# Designing a minibinder against a response regulatory domain

How can a small helical protein cover a surface that is partly oily and partly charged? Nonpolar side chains benefit from being buried, whereas charged groups give up water at a cost unless they find a partner. The target here, a response regulatory domain-containing protein from unclassified candidate division NC10, presented both kinds of chemistry side by side.

Target sequence: MSEGKESVRKKVLIIDDEEDLCLLAAHALTMDRTDLEVISARDGQMGIQRARAEQPAAIILDVMMPKMDGYEVCRRLKADPTTRDIPVVMLTASSDSQLSKKAFDAGAVACLTKPYQRGTLVNCVDMALASGERARRRLA

Starting binder, 77 residues: MTPEEKIKAILNKYPISENTKLAILLNLMALIKIFEEEPEPPTEKEIQAGERFILSQFPEHREAILEIFASVREAVA

Structure prediction before any mutation:
Amino acid sequence: MSEGKESVRKKVLIIDDEEDLCLLAAHALTMDRTDLEVISARDGQMGIQRARAEQPAAIILDVMMPKMDGYEVCRRLKADPTTRDIPVVMLTASSDSQLSKKAFDAGAVACLTKPYQRGTLVNCVDMALASGERARRRLA
Amino acid sequence: MTPEEKIKAILNKYPISENTKLAILLNLMALIKIFEEEPEPPTEKEIQAGERFILSQFPEHREAILEIFASVREAVA
């Protein structure tokens, strides 16, 4: 999908069933990046639908969600050509390396263990956005 | 040497726990995969973004991480 002329800000989609965490992350990101618009989805199915419809520049995806966990969401996003190139950052509840490996095997570009510091989240999203810009250049 | 072998060799020079070495390795290999998926080398801006992220996630291991990124920049040159 080509970018619309009216869109100046890059969209970041947060997929997390905890509304307070979505708001906290949105606040953290928009404090440091005024060029970002943060949108959210509170479950995996809605997250996939919004990723397709809104074409965010990056996705922050919580692993631990009811019904459809973040690994499955990430796999579905990477299997669909319309969302495959959107960089995904996964948030895990544990520093267990097997959980981190599952995130990277599912196609995530980064994996953060909760709780994380605000600055680490911002730097992670910055890296994810740069990664997406790189992928979009090859399509030109 | 593969990028994974180079990173492990650098990490082994520092007093870092095995769990933390694995966490650092996994994050770095994901970043390197992104760089290698494209024929063009990563720009300095792209390398710096990855560097800032890794440094902020593992602030206690700054020296090792900086050495790894020096190796990344050398390989790109």

Every structure and binding outcome described here came from computational prediction, and none was measured.

In the starting model, the binder's second helix lay against target Ser97, Phe104 and Val109, while its third helix met target Thr120, Asn123 and Met127. Target Arg134, Arg137 and Arg138 formed a positively charged edge. Each trial was compared with the parent, meaning the best design up to that point.

## 1. Glu46→Asp

With Glu46→Asp, binding to the target was predicted to be poorer. Glu46, on the binder's third helix, had rested against target Arg134 and formed salt bridges with Arg134 and Arg137. The variant could not be placed reliably on the target. Aspartate keeps the charge but is a methylene shorter, so reach probably mattered. The parent was kept.

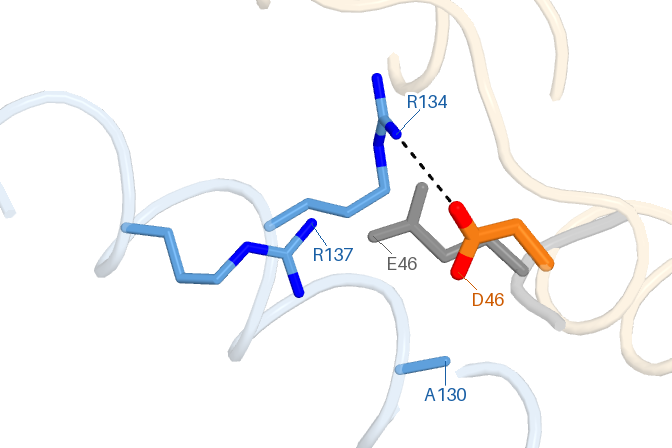
Glu46→Asp near target Ala130, Arg134 and Arg137, with the old side chain gray, the new one orange and target residues blue. Dashes in these pictures mark polar contacts in a single prediction; only those that persist from model to model count as bonds in the text.

## 2. Asn19→Asp

For the Asn19→Asp variant, the modelled interface bound about as well as the parent's. Asn19, on the binder's second helix, had only grazed target Ser95. Aspartate hydrogen-bonded to the backbone and side chain of target Ser97, but also brought its negative charge close to target Asp96. The gain and the repulsion may have cancelled, and asparagine stayed.

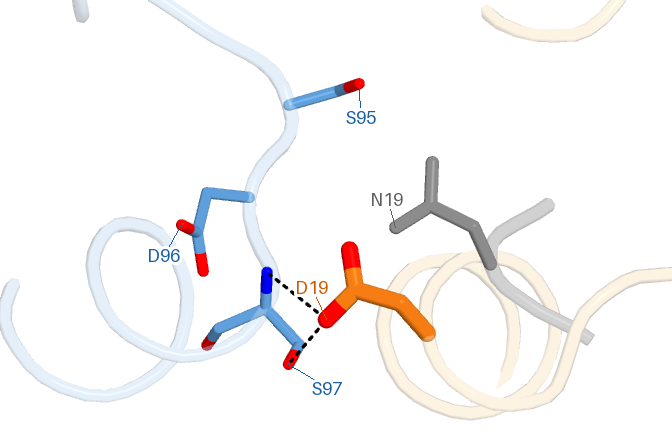
Asn19→Asp beside target Ser95, Asp96 and Ser97.

## 3. Phe53→Glu

Phe53→Glu, in the binder's third helix, strongly disfavored predicted binding. The ring had nestled among target Ala110, Asn123, Cys124 and Met127, and with glutamate no dependable complex emerged. This largely nonpolar patch presumably suited an aromatic ring and offered little to compensate a buried charge. The mutation was dropped.

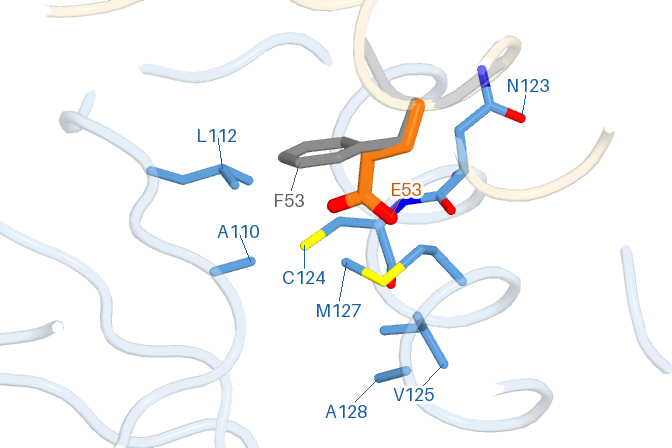
Phe53→Glu laid onto the parent's pose, among target residues including Ala110, Asn123, Cys124 and Met127.

## 4. Leu26→Ile

When Leu26→Ile was introduced, the computed verdict was essentially no change. Leu26, on the binder's second helix, had contacted target Ser100 and Phe104. Isoleucine kept these neighbors and added target Ser97 and Lys101. The isomers offer similar nonpolar bulk, which may have mattered more than where they branch. Leucine was retained.

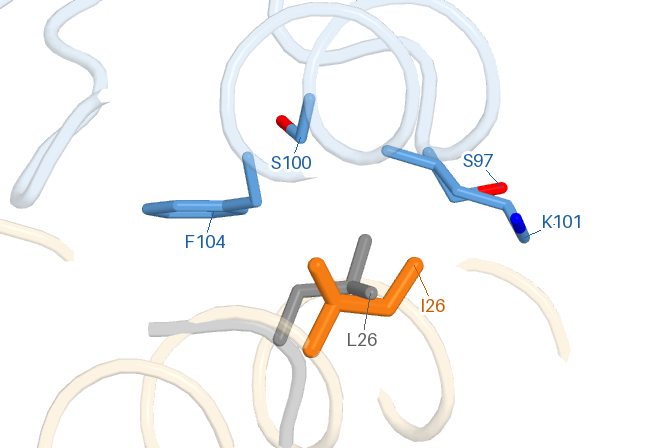
Leu26→Ile with target Ser97, Ser100, Lys101 and Phe104.

## 5. Arg52→Glu

With Arg52→Glu, binding was expected to be much poorer. Arg52, on the binder's third helix, had only brushed target Asn123 and Asp126, yet the variant had no convincing bound arrangement. Reversing the charge probably turned attraction to Asp126 into repulsion, since charges interact even without close packing. The parent stood.

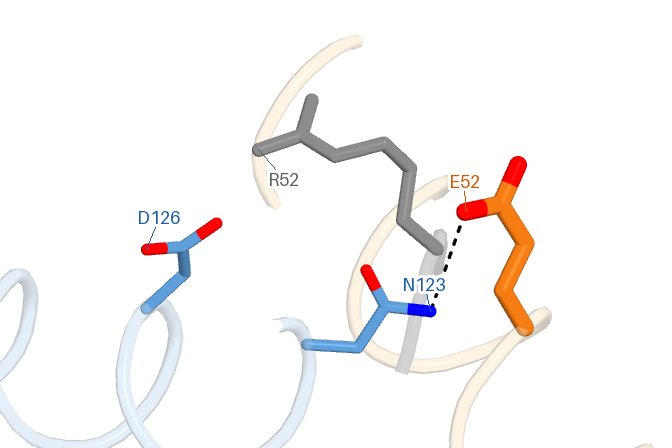
Arg52→Glu opposite target Asn123 and Asp126.

## 6. Asn27→Met

For the Asn27→Met variant, the interface was predicted to bind far worse. Asn27, on the binder's second helix, had lain against target Phe104. Methionine might seem a natural partner for that ring, but the binder's placement became uncertain. The longer side chain may not have fitted, or the polar amide may have been needed. Asparagine remained.

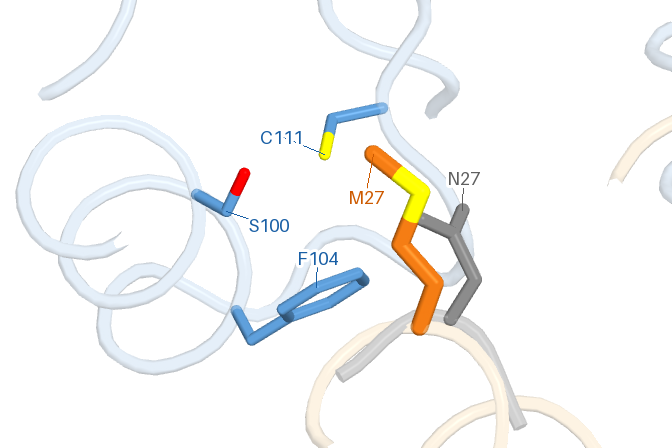
Asn27→Met near target Ser100, Phe104 and Cys111.

## 7. Glu46→Phe

Glu46→Phe, in the binder's third helix, disfavored binding in the prediction. It removed the carboxylate that had paired with target Arg134 and Arg137, and no trustworthy complex resulted. Aromatic rings can stack against arginine, but that possibility apparently did not replace the salt bridges. Glutamate was kept.

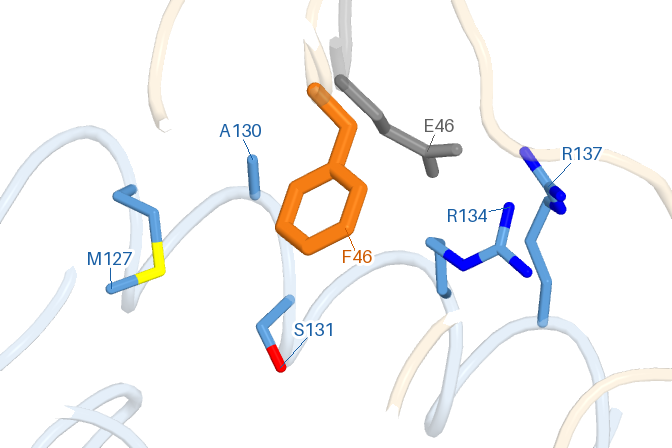
Glu46→Phe with target Met127, Ala130, Ser131, Arg134 and Arg137.

## 8. Ala49→Leu

When Ala49→Leu was introduced, the predicted verdict was improvement. Ala49, on the binder's third helix, had sat against target Met127. Leucine reached toward target Asp126, Met127 and Ala130, though it touched them only lightly. Extra nonpolar coverage may have helped, but such faint contacts did not fully explain the gain. This variant became the parent.

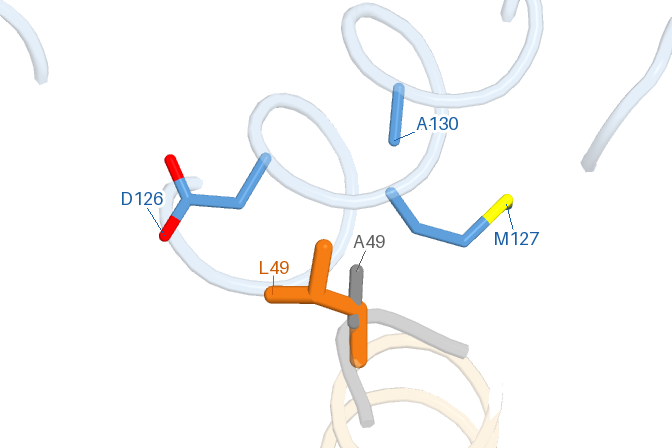
Ala49→Leu facing target Asp126, Met127 and Ala130.

## 9. Ser56→Leu

With Ser56→Leu, modelled binding was poorer. Ser56, on the binder's third helix, had contacted target Thr120 and hydrogen-bonded to target Asn123. Leucine preserved only the Thr120 contact, and binder Phe53 also lost touch with Asn123.

Elsewhere, binder Ala23 gained contact with target Ser97, while binder Leu49 settled against target Asp126 and made a backbone hydrogen bond to Asn123. These additions apparently did not make up for replacing the small, polar serine, and the mutation was set aside.

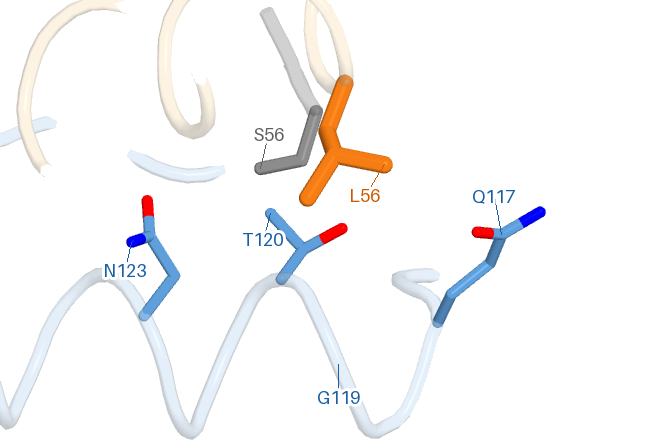
Ser56→Leu near target Gln117, Gly119, Thr120 and Asn123.

## 10. Leu49→Asn

For the Leu49→Asn variant, the computed interface bound far worse. Binder Leu49 had skimmed target Asp126, Met127 and Ala130, whereas the variant lacked a credible binding geometry. Asparagine is near leucine in size but is polar and less comfortable in a helix, and either property could have been responsible. Leucine stayed.

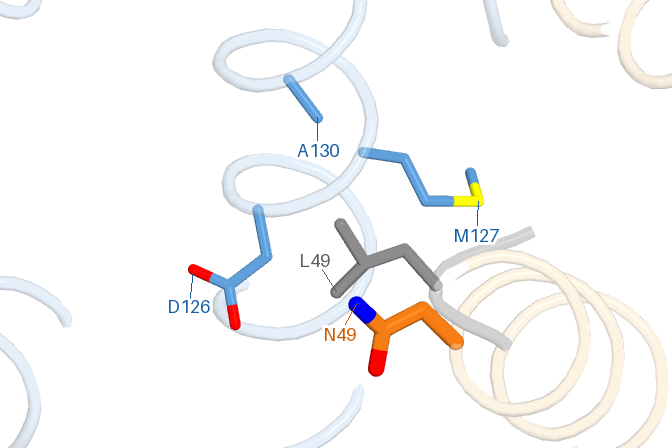
Leu49→Asn beside target Asp126, Met127 and Ala130.

## 11. Phe35→Leu

Phe35→Leu, in the binder's second helix, had a roughly neutral influence on predicted binding. Both residues leaned on target Arg134 and hydrogen-bonded to it through their backbone. Such a bond requires no particular side chain, and leucine seemingly packed well enough to match phenylalanine. The parent was unchanged.

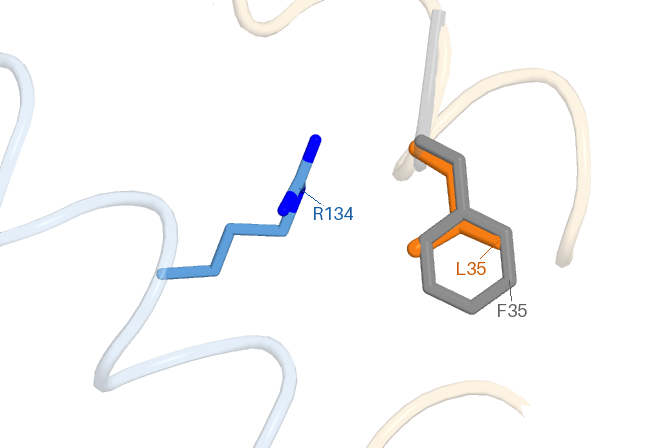
Phe35→Leu next to target Arg134.

## 12. Glu46→Arg

When Glu46→Arg was introduced, the computed verdict was severe impairment. In the parent, binder Glu46 had lain against target Arg134 and formed a salt bridge with it. The variant could not be positioned with confidence, plausibly because a positive charge now faced the target's arginines. Together with the aspartate and phenylalanine results, this suggested a need for both negative charge and reach. Glutamate remained.

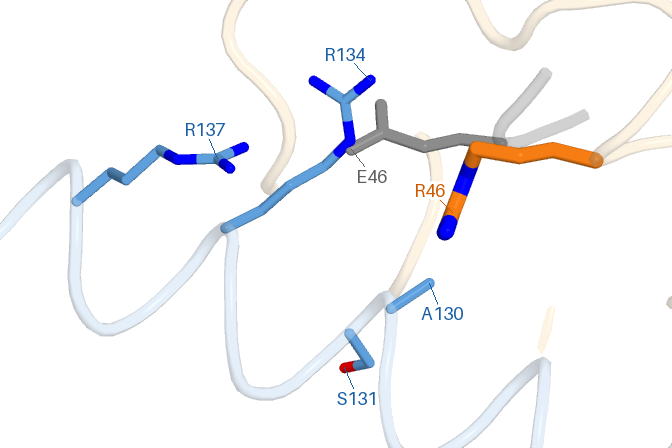
Glu46→Arg with target Ala130, Ser131, Arg134 and Arg137.

## 13. Arg52→Ser

With Arg52→Ser, binding was predicted to be poorer. Binder Arg52 had rested on target Asn123 in this parent, and serine scarcely reached it. Binder Phe53 also lost its Asn123 contact, although binder Leu49 gained one with target Asp126. Removing the long, positive side chain thus seemed costly even without reversing its charge. Arginine was retained.

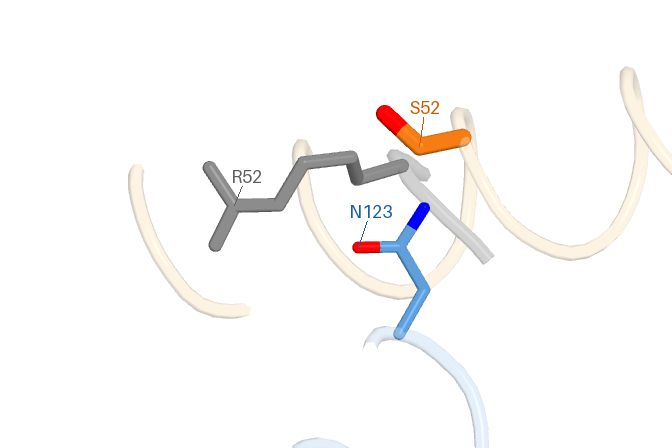
Arg52→Ser beside target Asn123.

## 14. Leu31→Tyr

For the Leu31→Tyr variant, the modelled interface bound much as before. Leu31, on the binder's second helix, had pressed against target Met127, which tyrosine only grazed. The backbone hydrogen bond from binder Phe35 to target Arg134 also disappeared. The contacts did not explain why these losses were tolerated. The mutation was not carried forward.

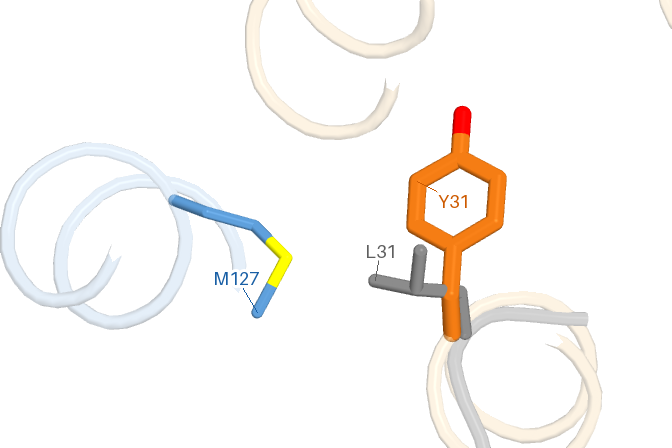
Leu31→Tyr near target Met127.

## 15. Leu49→Phe

Leu49→Phe, in the binder's third helix, disfavored predicted binding. The ring made fuller contact with target Asp126, Met127 and Ala130 than leucine had, so closer contact was no guarantee of benefit. A rigid ring may have crowded the helices or screened Asp126 from water. The substitutions here pointed toward a medium-sized aliphatic side chain, and leucine was kept.

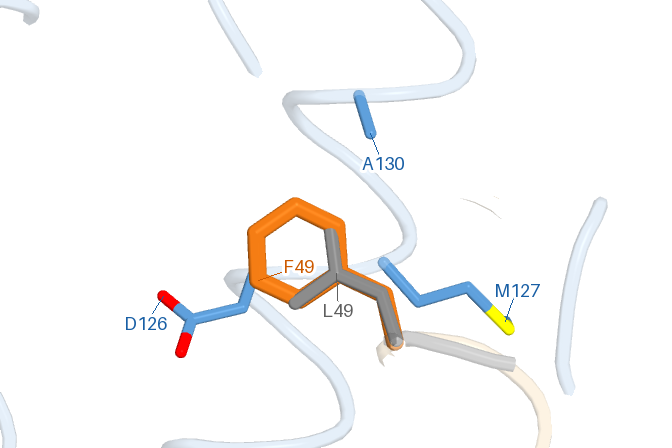
Leu49→Phe against target Asp126, Met127 and Ala130.

## 16. Phe35→Trp

When Phe35→Trp was introduced, the predicted verdict was a large improvement. Like phenylalanine and leucine, binder Trp35 lay against target Arg134 and hydrogen-bonded to it through the backbone, so the contacts alone did not account for the gain. The broad, electron-rich indole may have offered a stronger cation–π interaction with arginine, or steadied the binder itself. The variant, carrying Leu49 and Trp35, became the parent.

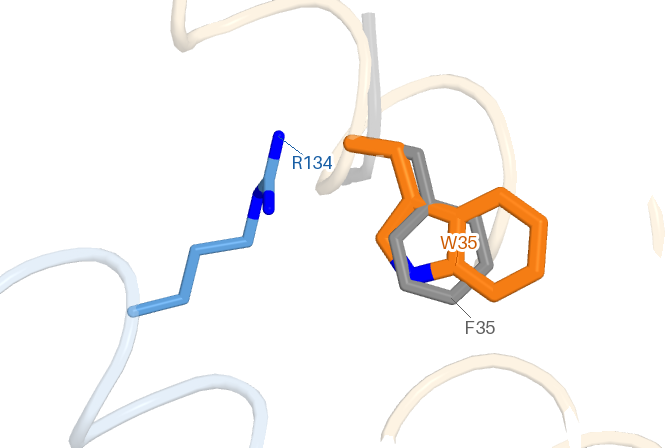
Phe35→Trp alongside target Arg134.

## 17. Ala23→Met

With Ala23→Met, binding was expected to be better. Ala23, on the binder's second helix, had hardly reached target Ser97, whereas methionine lay across Ser95 and Ser97. Binder Asn27 also gained a hydrogen bond to the backbone of target Cys111, and binder Phe53 gained contact with target Thr120. The flexible side chain may have filled a gap and slightly reseated the binder. Met23 joined the parent.

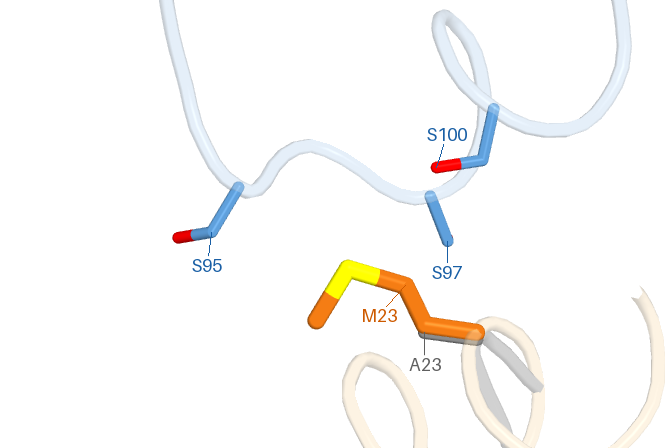
Ala23→Met with target Ser95, Ser97 and Ser100.

## 18. Phe53→Tyr

For the Phe53→Tyr variant, the interface was predicted to bind about the same. The binder's ring stayed among target Ala110, Leu112, Asn123, Cys124 and Met127 but lost contact with Thr120. Tyrosine hydrogen-bonded to the backbone of target Cys111, while binder Asn27 lost its own bond to that residue. This looked like an even exchange, and phenylalanine remained.

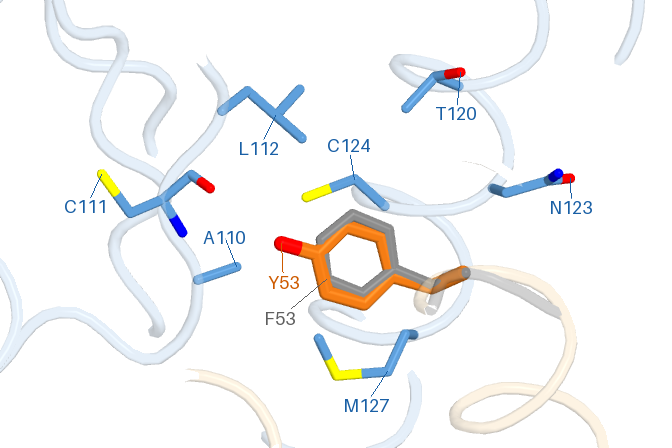
Phe53→Tyr among target Ala110, Cys111, Leu112, Thr120, Asn123, Cys124 and Met127.

## The resulting design

The best design combined Ala23→Met + Phe35→Trp + Ala49→Leu. Its interface was modelled with confidence, and its predicted binding was far better than that of the starting binder.

Final sequence: MTPEEKIKAILNKYPISENTKLMILLNLMALIKIWEEEPEPPTEKEIQLGERFILSQFPEHREAILEIFASVREAVA

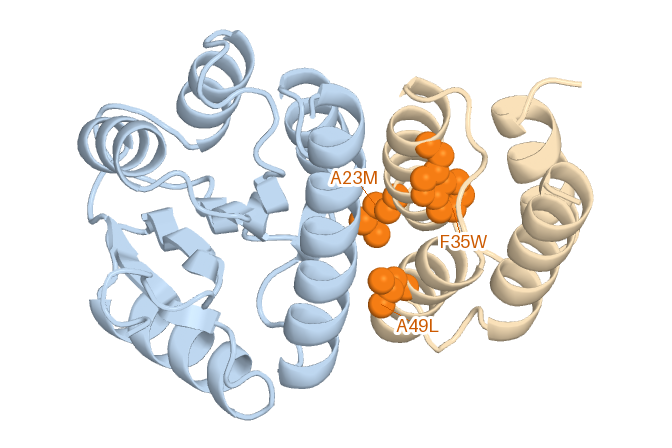
The whole final complex, with the target pale blue, the binder pale orange and the side chains that differ from the start as orange spheres.

## What this target wants from a binder

The predictions favored an aromatic ring at binder position 53, either phenylalanine or tyrosine, in the patch around target Ala110, Cys124 and Met127. Nearby, position 49 did best with leucine, ahead of smaller, polar or aromatic alternatives. Against target Phe104, leucine and isoleucine served similarly at binder position 26, while methionine at 23 extended the interface toward target Ser95 and Ser97.

At the target's arginine-rich edge, the models favored tryptophan at binder position 35 and glutamate at 46, both engaging target Arg134. Binder Glu38 paired with target Arg138, though it was never varied. The other preferred polar residues were binder Asn27 near the backbone of target Cys111, binder Ser56 beside target Asn123, and binder Arg52, which formed a salt bridge with target Asp126 in the final model. Binder positions 19 and 31 tolerated the mutations tried without benefiting.

The predictions argued against burying a charge at binder position 53, shortening or replacing the acid at 46, removing or reversing the positive charge at 52, and exchanging the compact polar residues at 27 and 56 for larger nonpolar ones.